# Tuning an antibody against a 3-hydroxyacyl-ACP dehydratase

The target was a Bacteroidota 3-hydroxyacyl-ACP dehydratase, an enzyme of fatty acid synthesis.

Target sequence: MTNAQPYIPQQPPFVMVDYLLECSEHSAVTQFSIRPENIFVQNGQLAEPGLIENIAQTAAAQAGFISHKAGLPPPVGFIASIDNLEIFALPAVEKTLTSTVEVTNRVFNVAIISGKVACGGQMLARCEMKIFLQPGE

The binder was an antibody Fv that started as: VH: QVQLVESGGGLVKPGGSLRLSCAASGFSLKFYLVSWVRQAPGKGLEWVGRIQSKAYGGTTDYAAPVKGRFTFSRDDSKNTLYLQMSSLKTEDTALYYCTTDLTLPSYGILSIGYWGQGTLVTVSS VL: DIQMTQSPSSLSASVGDRVTITCRASQSINIFLNWYQQKPGKAPKFLIYAGDVLEGGVPSRFRGSGSGTDFTLTISSLQPEDFATYYCQQLGGTPWTFGQGTKVEIK

Modelled complex:
């Protein structure tokens, strides 16, 4: 269980991942506990943008961790697109999310990822993302 | 189910003032950046400016032709954004649209934003 | 400000034709370019974001490509409902300027 924050460019209060549980060149798993003061909390629940951002930061953490192990600075990433987004439920504050991303393809400096978020074994959201990655300095 | 509805347009004389509203339904405006885009009759689209969500500081940016004359504000509790126009000129005559983008900390502005139908502002003596 | 030069300004085409519209930015905008379709009397319809990603419900005959300064919208086989004005918009830096538009008309 590794603190994910060093591998993502976001800083508090915009951090949406806590721990990097698993990471390979093609996938990552993260953990995130929903705090009441989180910027995406409304009416005691994490709103849809928070689930989307949690997936995006899981992808960023994967790329950052891999770059770090290669002795390279973390890449700068942008969400280029979100496709096939499905939101099944919104989680309450104090719940812990487990999120998984898989890199399904790379075309030049665009990574295509499949992402999902679960809580207590229940799937909350899934989507596909194109993430534009620029080499870090 | 998701809608943006602009209102408050009308006929006003040069130098006058007008307040436009952009009301959202079916989603919470709180998390969205809102832009205004205008289109003069028979012309192309022109970006007027934007107001960021309060989570990202609520900052505003305006296009040069309107800077100092137009002011954006938002009332997230009413799910409504406002455009206050003053010192109006004939060249401000246009159909005014509001549109939303989803702002995410990952440096991605996702242009899956919603568009309204527009409200017409006519500035004429 | 980043200027967007869209070409051609208008074109005439027949149903079934392949249509290509270009946008050039005065400086790099990375991938941050949107394409819109607008029919007379209607609000603009969002077609493509991030240069090449189709909005849901947009027919696959529409394709975007490009990065940096040069971007292209292609319609592979023009249909009657595709006769409209097309705009690009850059989101690489404020002001988020639009191209001048390309009117696609029936030949």
């Amino acid at each position: 269980m590794t603190n994910a924050q060093p591998y993502i460019p976001q800083q508090p209060p915009f951090v949406m991942v806590d721990y990097l549980l698993e990471c390979s060149e093609h996938s990552a798993v993260t953990q995130f506990s929903i705090r009441p003061e989180n910027i995406f909390v409304q009416n005691g629940q994490l709103a849809e943008p928070g689930l989307i951002e949690n997936i995006a930061q899981t992808a960023a953490a994967q790329a950052g961790f891999i770059s770090h192990k290669a002795g390279l600075p973390p890449p700068v990433g942008f969400i280029a697109s979100i496709d096939n987004l499905e939101i099944f439920a919104l989680p309450a504050v104090e719940k812990t999310l487990t999120s998984t991303v898989e890199v399904t393809n790379r075309v030049f400096n665009v990574a295509i990822i499949s992402g999902k978020v679960a809580c207590g074994g229940q799937m909350l959201a899934r989507c596909e993302m194109k993430i534009f990655l620029q080499p870090g300095e | 189910q998701v809608q943006l509805v602009e209102s408050g347009g009308g006929l006003v004389k040069p130098g006058g003032s007008l307040r436009l509203s952009c009301a959202a339904s079916g989603f919470s405006l709180k998390f969205y950046l809102v832009s205004w885009v205008r289109q003069a009759p028979g012309k192309g689209l022109e970006w007027v400016g934007r107001i960021q969500s309060k989570a990202y500081g609520g900052t505003t940016d305006y296009a040069a032709p309107v800077k100092g004359r137009f002011t954006f504000s938002r009332d997230d509790s009413k799910n409504t954004l406002y455009l206050q126009m003053s010192s109006l000129k004939t060249e401000d005559t246009a159909l005014y649209y509001c549109t939303t983008d989803l702002t995410l900390p990952s440096y991605g502005i996702l242009s899956i934003g919603y568009w309204g139908q527009g409200t017409l502002v006519t500035v004429s003596s | 400000d980043i200027q967007m030069t869209q070409s051609p300004s208008s074109l005439s085409a027949s149903v079934g034709d392949r249509v290509t519209i270009t946008c050039r930015a005065s400086q790099s905008i990375n991938i941050f370019l949107n394409w819109y379709q607008q029919k007379p009397g209607k609000a603009p319809k969002f077609l493509i974001y991030a240069g090449d990603v189709l909005e849901g419900g947009v027919p696959s005959r529409f394709r975007g490509s490009g990065s940096g300064t040069d971007f292209t919208l292609t319609i592979s086989s023009l249909q009657p409902e595709d006769f409209a004005t097309y705009y690009c918009q850059q989101l690489g830096g404020t002001p988020w300027t639009f191209g001048q538009g390309t009117k696609v008309e029936i030949k």

The site on the target spanned a helix (Pro49 to Gln57), a strand (Gly77 to Asp83), further strand residues such as Lys130 and Phe132, and loops carrying Phe14, Ile39 and Phe40. Numbering runs sequentially along each chain, not by an antibody scheme. All structures and binding outcomes here were computed, and none was measured. Each trial changed the incumbent, the best design up to that point.

## The CDR-H3 tip and CDR-L1

Trial 1 made the swap heavy-chain Pro105→Lys. The proline had nestled against target Phe14, Phe40 and Glu53, with its backbone hydrogen-bonded to target Gln10. The result was a predicted loss. The variant could not be placed reliably on the target, but a long, charged side chain probably suited this aromatic hollow less than a compact ring that also stiffened the loop.

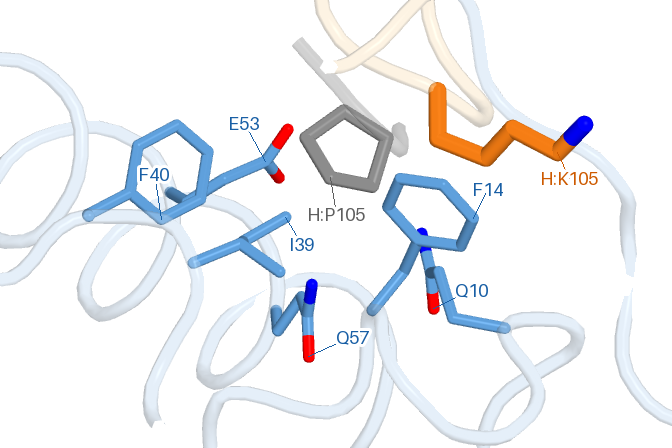
Heavy-chain Pro105→Lys by target Gln10, Phe14, Phe40 and Glu53, with gray for the old side chain, orange for the new and blue for the target. Each close-up shows one of several predicted models, with close polar atoms joined by dashes; a bond that most other predictions lack is treated as absent in the text.

Trial 2 tried light-chain Asn30→Tyr, where the asparagine had rested on target Phe132. A predicted gain made this the incumbent. The tyrosine lay against both target Phe78 and Phe132, although heavy-chain Leu104 eased off target Ile79. An aromatic ring likely covered the two phenylalanines better than a small polar amide could.

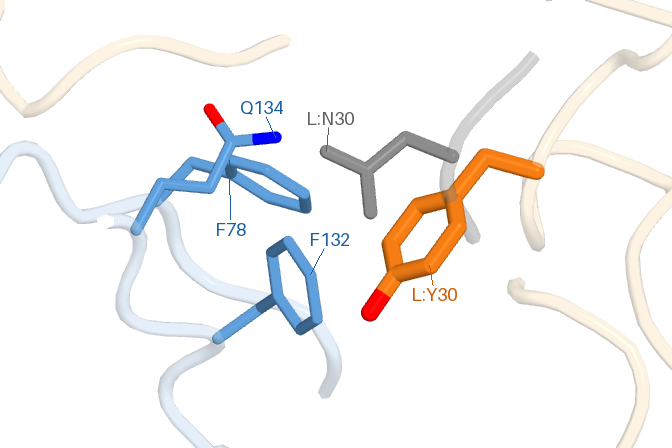
Light-chain Asn30→Tyr beside target Phe78, Phe132 and Gln134.

In trial 3, heavy-chain Ser106→Gly changed a residue that touched target Ile79 and hydrogen-bonded to target Glu53 through both backbone and side chain. The predicted loss was large, and no dependable bound structure emerged. Glycine lacks the hydroxyl and frees the backbone, so it may have cost both an anchor and the loop's shape.

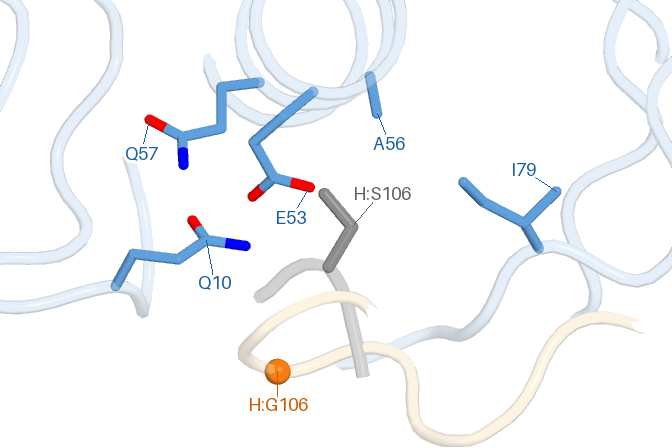
Heavy-chain Ser106→Gly near target Glu53, Ala56 and Ile79.

Trial 4 combined heavy-chain Leu102→Phe, Leu104→Glu and Pro105→Asn. The first leucine had leaned on target Pro49, the second had grazed target Pro49, Ile52, Glu53 and Ile79, and the proline had occupied its aromatic hollow. Together they brought a large predicted loss and left the binding mode uncertain. The new glutamate may have repelled target Glu53, and losing the proline probably hurt again, but no swap could be blamed alone.

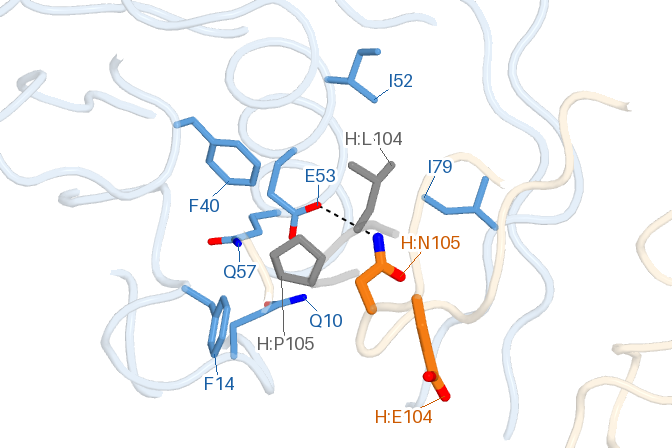
Heavy-chain Pro105→Asn and Leu104→Glu among target Phe14, Phe40, Ile52 and Glu53.

## CDR-L2 and CDR-H2

Trial 5 tested light-chain Val53→Asp, at a valine lying against target Ser81. The prediction was essentially unchanged, and the incumbent stayed. The aspartate found no lasting partner. Light-chain Ile31 picked up target Phe132 while light-chain Tyr49 lost its hydrogen bond to the backbone of target Ile82, shifts that may have cancelled out.

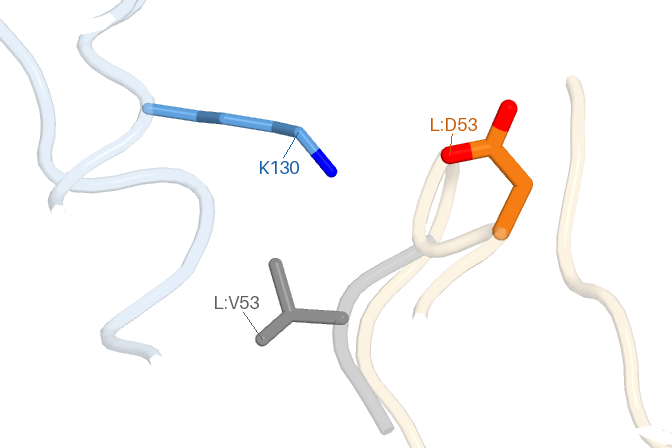
Light-chain Val53→Asp near target Lys130, with the old binder laid onto the new pose.

Heavy-chain Ala55→Leu, in trial 6, enlarged a residue that had only brushed target Phe14. It produced a large predicted gain and was carried forward. The leucine reached target Ile39 as well as Phe14, though both only lightly. Extra nonpolar bulk plausibly suited these greasy loops, but such faint contacts did not explain the size of the gain.

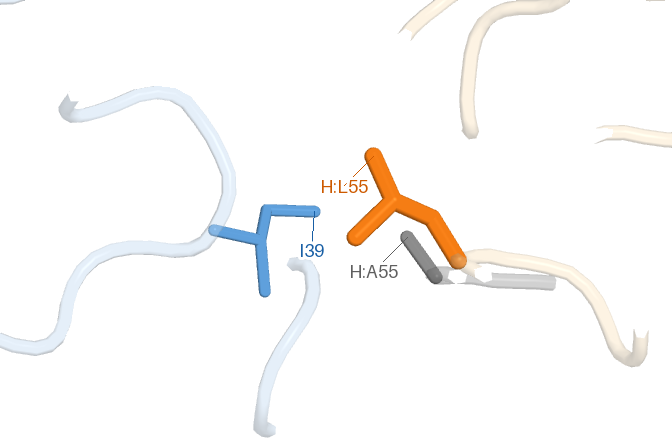
Heavy-chain Ala55→Leu next to target Ile39.

## Between the target's helix and strand

Trial 7 paired heavy-chain Ser106→Thr with light-chain Tyr49→Gln. The serine had held target Glu53 and touched Ile79, and the framework tyrosine had hydrogen-bonded to the backbone of target Ile82. The pair came out about level in the prediction and was not kept. Threonine preserved the serine's contacts and added target Ala56, while glutamine gave up the tyrosine's bond and settled against target Ser81. Both swaps may have been neutral, or one may have offset the other.

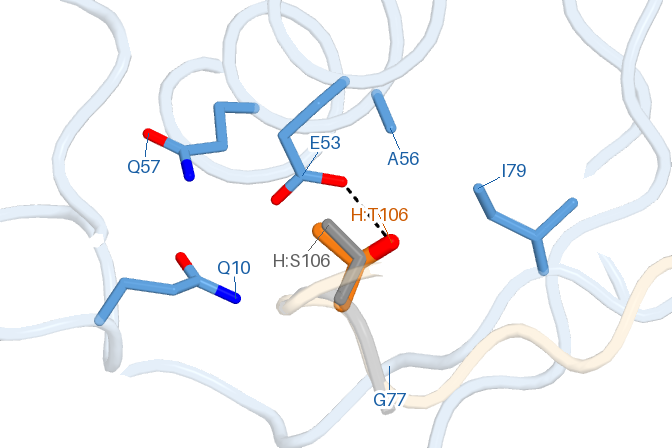
Heavy-chain Ser106→Thr with target Glu53, Ala56 and Ile79.

Trial 8 took the same serine, still bonded to target Glu53, through heavy-chain Ser106→Lys. A large predicted loss followed, with no trustworthy placement of the antibody. Although lysine complements glutamate in charge, this spot apparently needed a short side chain with a well-placed hydroxyl, a reading that also fitted glycine and threonine.

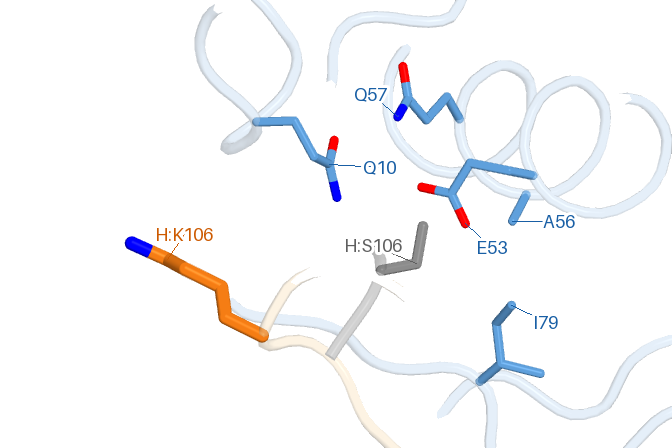
Heavy-chain Ser106→Lys, laid onto the earlier design's pose, near target Glu53, Gln57 and Ile79.

## Aromatic patches and target Lys130

Trial 9 joined heavy-chain Tyr56→His to light-chain Tyr30→Thr. The first tyrosine had pressed on target Phe14. The second had covered target Phe78 and Phe132 and, in this incumbent, hydrogen-bonded to target Asn109. The outcome was a predicted loss. Histidine made no persistent contact, and threonine merely skimmed target Phe132. Two aromatic patches were uncovered at once, and either could have been responsible.

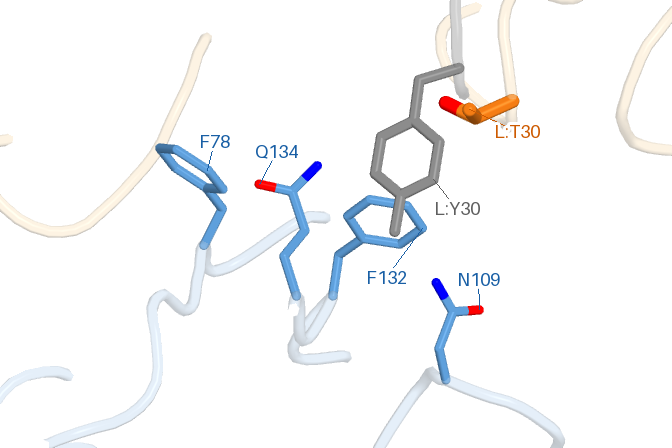
Light-chain Tyr30→Thr opposite target Phe78, Asn109 and Phe132.

In trial 10, light-chain Asp52→Lys reversed the charge of a residue salt-bridged to target Lys130. This gave a predicted loss. The new lysine had no stable partner, probably because attraction had turned into repulsion. Packing also shifted elsewhere: heavy-chain Tyr107 met target Ile79, but heavy-chain Leu104 and Ser106 and light-chain Ile31 loosened from target Pro49, Ile79 and Ala80, respectively.

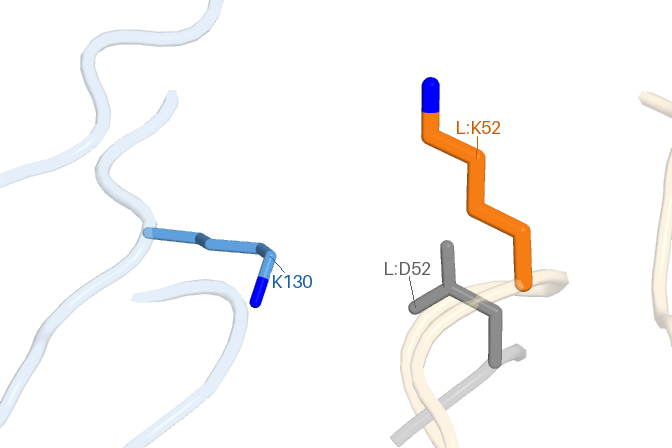
Light-chain Asp52→Lys beside target Lys130.

Trial 11 made heavy-chain Leu102→Phe, over target Pro49, and light-chain Tyr30→Asp, at the ring that met target Phe78, Phe132 and Asn109. The design suffered a large predicted loss. The phenylalanine contacted target Pro49 and Ile52, but the aspartate hardly reached target Phe132. Putting a charge beside an aromatic patch was a likely cause, though harm from the bulkier phenylalanine could not be excluded.

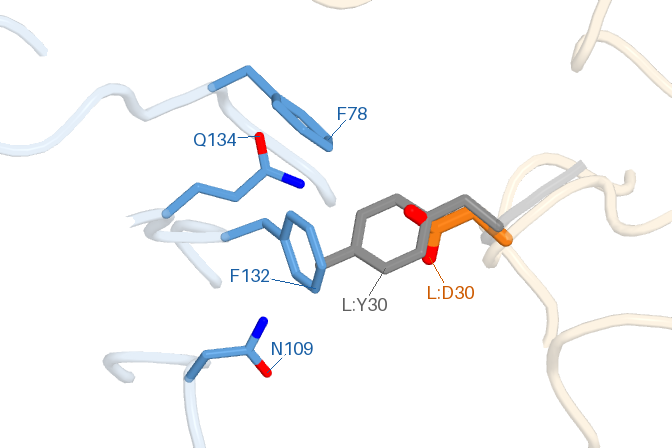
Light-chain Tyr30→Asp with target Phe78, Asn109 and Phe132.

## CDR-H1 and the flanks of CDR-H3

Trial 12 brought together heavy-chain Lys30→Arg, Tyr107→Gly and Ser111→Asn. The lysine had made glancing contact with target Ile39 and Val41, the tyrosine had grazed target Phe78, and the serine had no regular partner. With a predicted gain, all three entered the incumbent. Arginine hydrogen-bonded to the backbone of target Ile39, glycine sat loosely by target Phe78 and Ile79, and asparagine remained unengaged. Heavy-chain Ser106 also gained a backbone-to-backbone hydrogen bond with target Ile79. Arginine's reach may have helped, as may a closer approach of CDR-H3 to the strand, but the trial did not separate them.

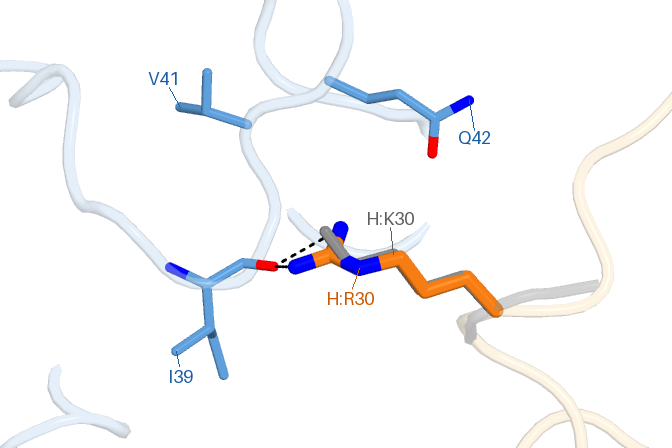
Heavy-chain Lys30→Arg by target Ile39, Val41 and Gln42.

Trial 13 changed the leucine resting on target Pro49, through heavy-chain Leu102→Asp. The predicted loss was large, and the complex could not be modelled with confidence. A carboxylate would probably have had to shed water against target Pro49 and Ile52, whose side chains offered no polar partner in return.

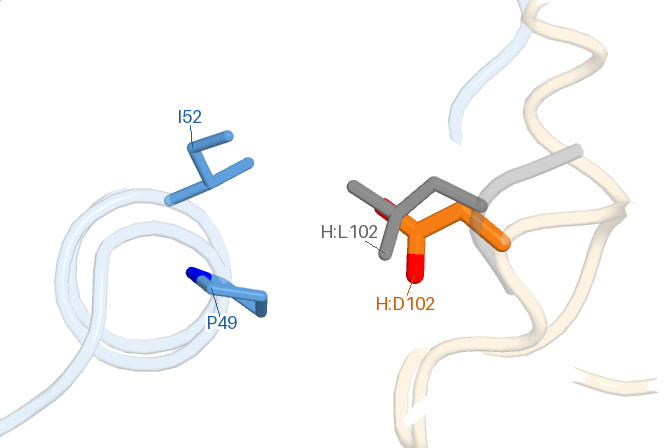
Heavy-chain Leu102→Asp near target Pro49 and Ile52.

## The target's strand and Phe14 loop

Trial 14 repeated light-chain Val53→Asp on the newer incumbent, where the valine still touched target Ser81. There was no appreciable predicted change, so valine stayed. This time the aspartate hydrogen-bonded to target Ser81 and formed a salt bridge with target Lys130, but it also sat near target Asp83. Repulsion and the cost of shedding water may have consumed what the new bonds offered.

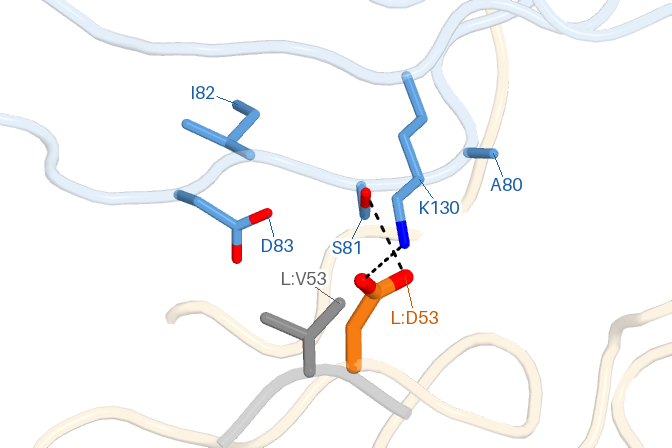
Light-chain Val53→Asp among target Ser81, Asp83 and Lys130.

Heavy-chain Tyr56→Asn, in trial 15, replaced the ring lying on target Phe14. It led to a predicted loss. Asparagine kept no hold on the target, and new packing elsewhere did not compensate: heavy-chain Leu55 and Ile112 on target Ile39 and Leu85, and light-chain Val53 on target Asp83. Since histidine had also lost contact here, reaching target Phe14 seemed to require a large ring.

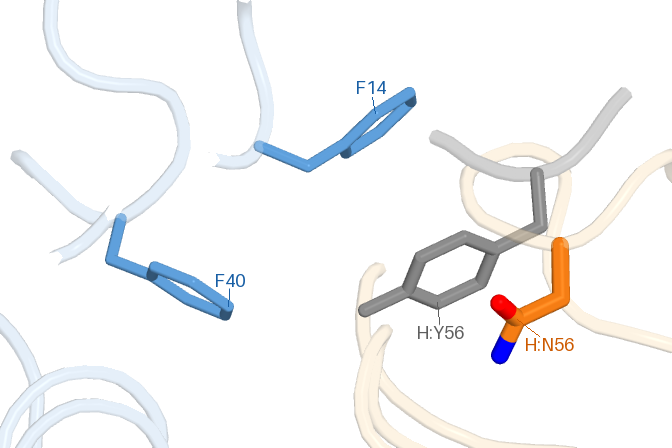
Heavy-chain Tyr56→Asn beside target Phe14 and Phe40.

Trial 16 combined heavy-chain Thr103→Ser and Leu110→Thr. The threonine had made no consistent contact, while the leucine had lain on target Ile79 and Ile82. The pair yielded a predicted gain and was kept. The new serine stayed free, and the new threonine retained both isoleucines. The backbones of heavy-chain Gly107 and Ile109 now hydrogen-bonded to that of target Ile79, and heavy-chain Leu104 met target Glu53. In exchange, heavy-chain Ser28 and Ser106 lost hydrogen bonds to target Gln42 and Gln10, and heavy-chain Phe31 left target Ala47. The smaller side chains perhaps let the loop pair more closely with the strand, though neither swap was tested alone.

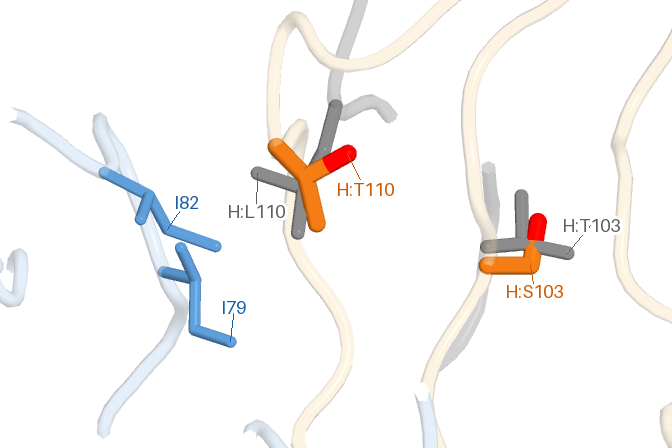
Heavy-chain Leu110→Thr and Thr103→Ser with target Ile79 and Ile82.

## The whole interface

The best design came from trial 16 and showed a large predicted gain over the start, with a confidently modelled interface. It carried light-chain Asn30→Tyr and heavy-chain Lys30→Arg, Ala55→Leu, Thr103→Ser, Tyr107→Gly, Leu110→Thr and Ser111→Asn.

Final sequence: VH: QVQLVESGGGLVKPGGSLRLSCAASGFSLRFYLVSWVRQAPGKGLEWVGRIQSKLYGGTTDYAAPVKGRFTFSRDDSKNTLYLQMSSLKTEDTALYYCTTDLSLPSGGITNIGYWGQGTLVTVSS VL: DIQMTQSPSSLSASVGDRVTITCRASQSIYIFLNWYQQKPGKAPKFLIYAGDVLEGGVPSRFRGSGSGTDFTLTISSLQPEDFATYYCQQLGGTPWTFGQGTKVEIK

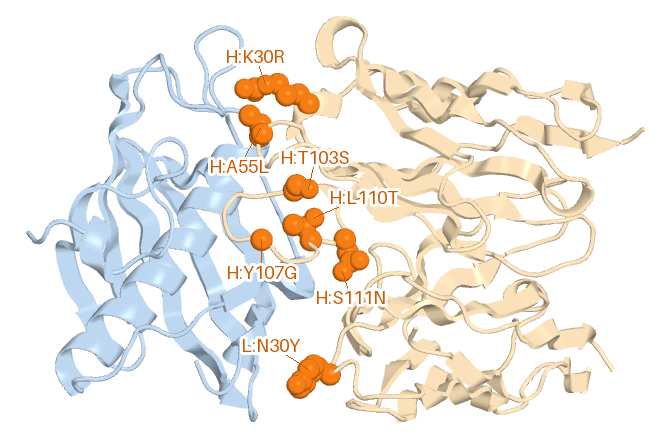
The final complex, with the target pale blue, the binder pale orange and side chains that differ from the start as orange spheres.

At the centre, the predictions favored a CDR-H3 that fitted both helix and strand. On the heavy chain, that meant nonpolar Leu102 over target Pro49, compact Pro105 against target Phe14 and Phe40, and a short hydroxyl side chain at 106 for target Glu53. Small residues at heavy-chain 107 and 110 accompanied backbone pairing with target Ile79, and heavy-chain Asn111 ultimately bonded to the backbone of target Ala80, though these all arrived in combined swaps.

Around that centre, the predictions favored tyrosines facing phenylalanines: light-chain Tyr30 on target Phe132 and heavy-chain Tyr56 on target Phe14. They also favored leucine at heavy-chain 55, an acid at light-chain 52 for target Lys130, and possibly arginine at heavy-chain 30 for the backbone of target Ile39. An acid at light-chain 53 brought no predicted benefit. The changes to avoid, by these predictions, were charges at heavy-chain 102, 105 or 106, glycine at heavy-chain 106, a positive charge facing target Lys130, and small polar replacements for either tyrosine.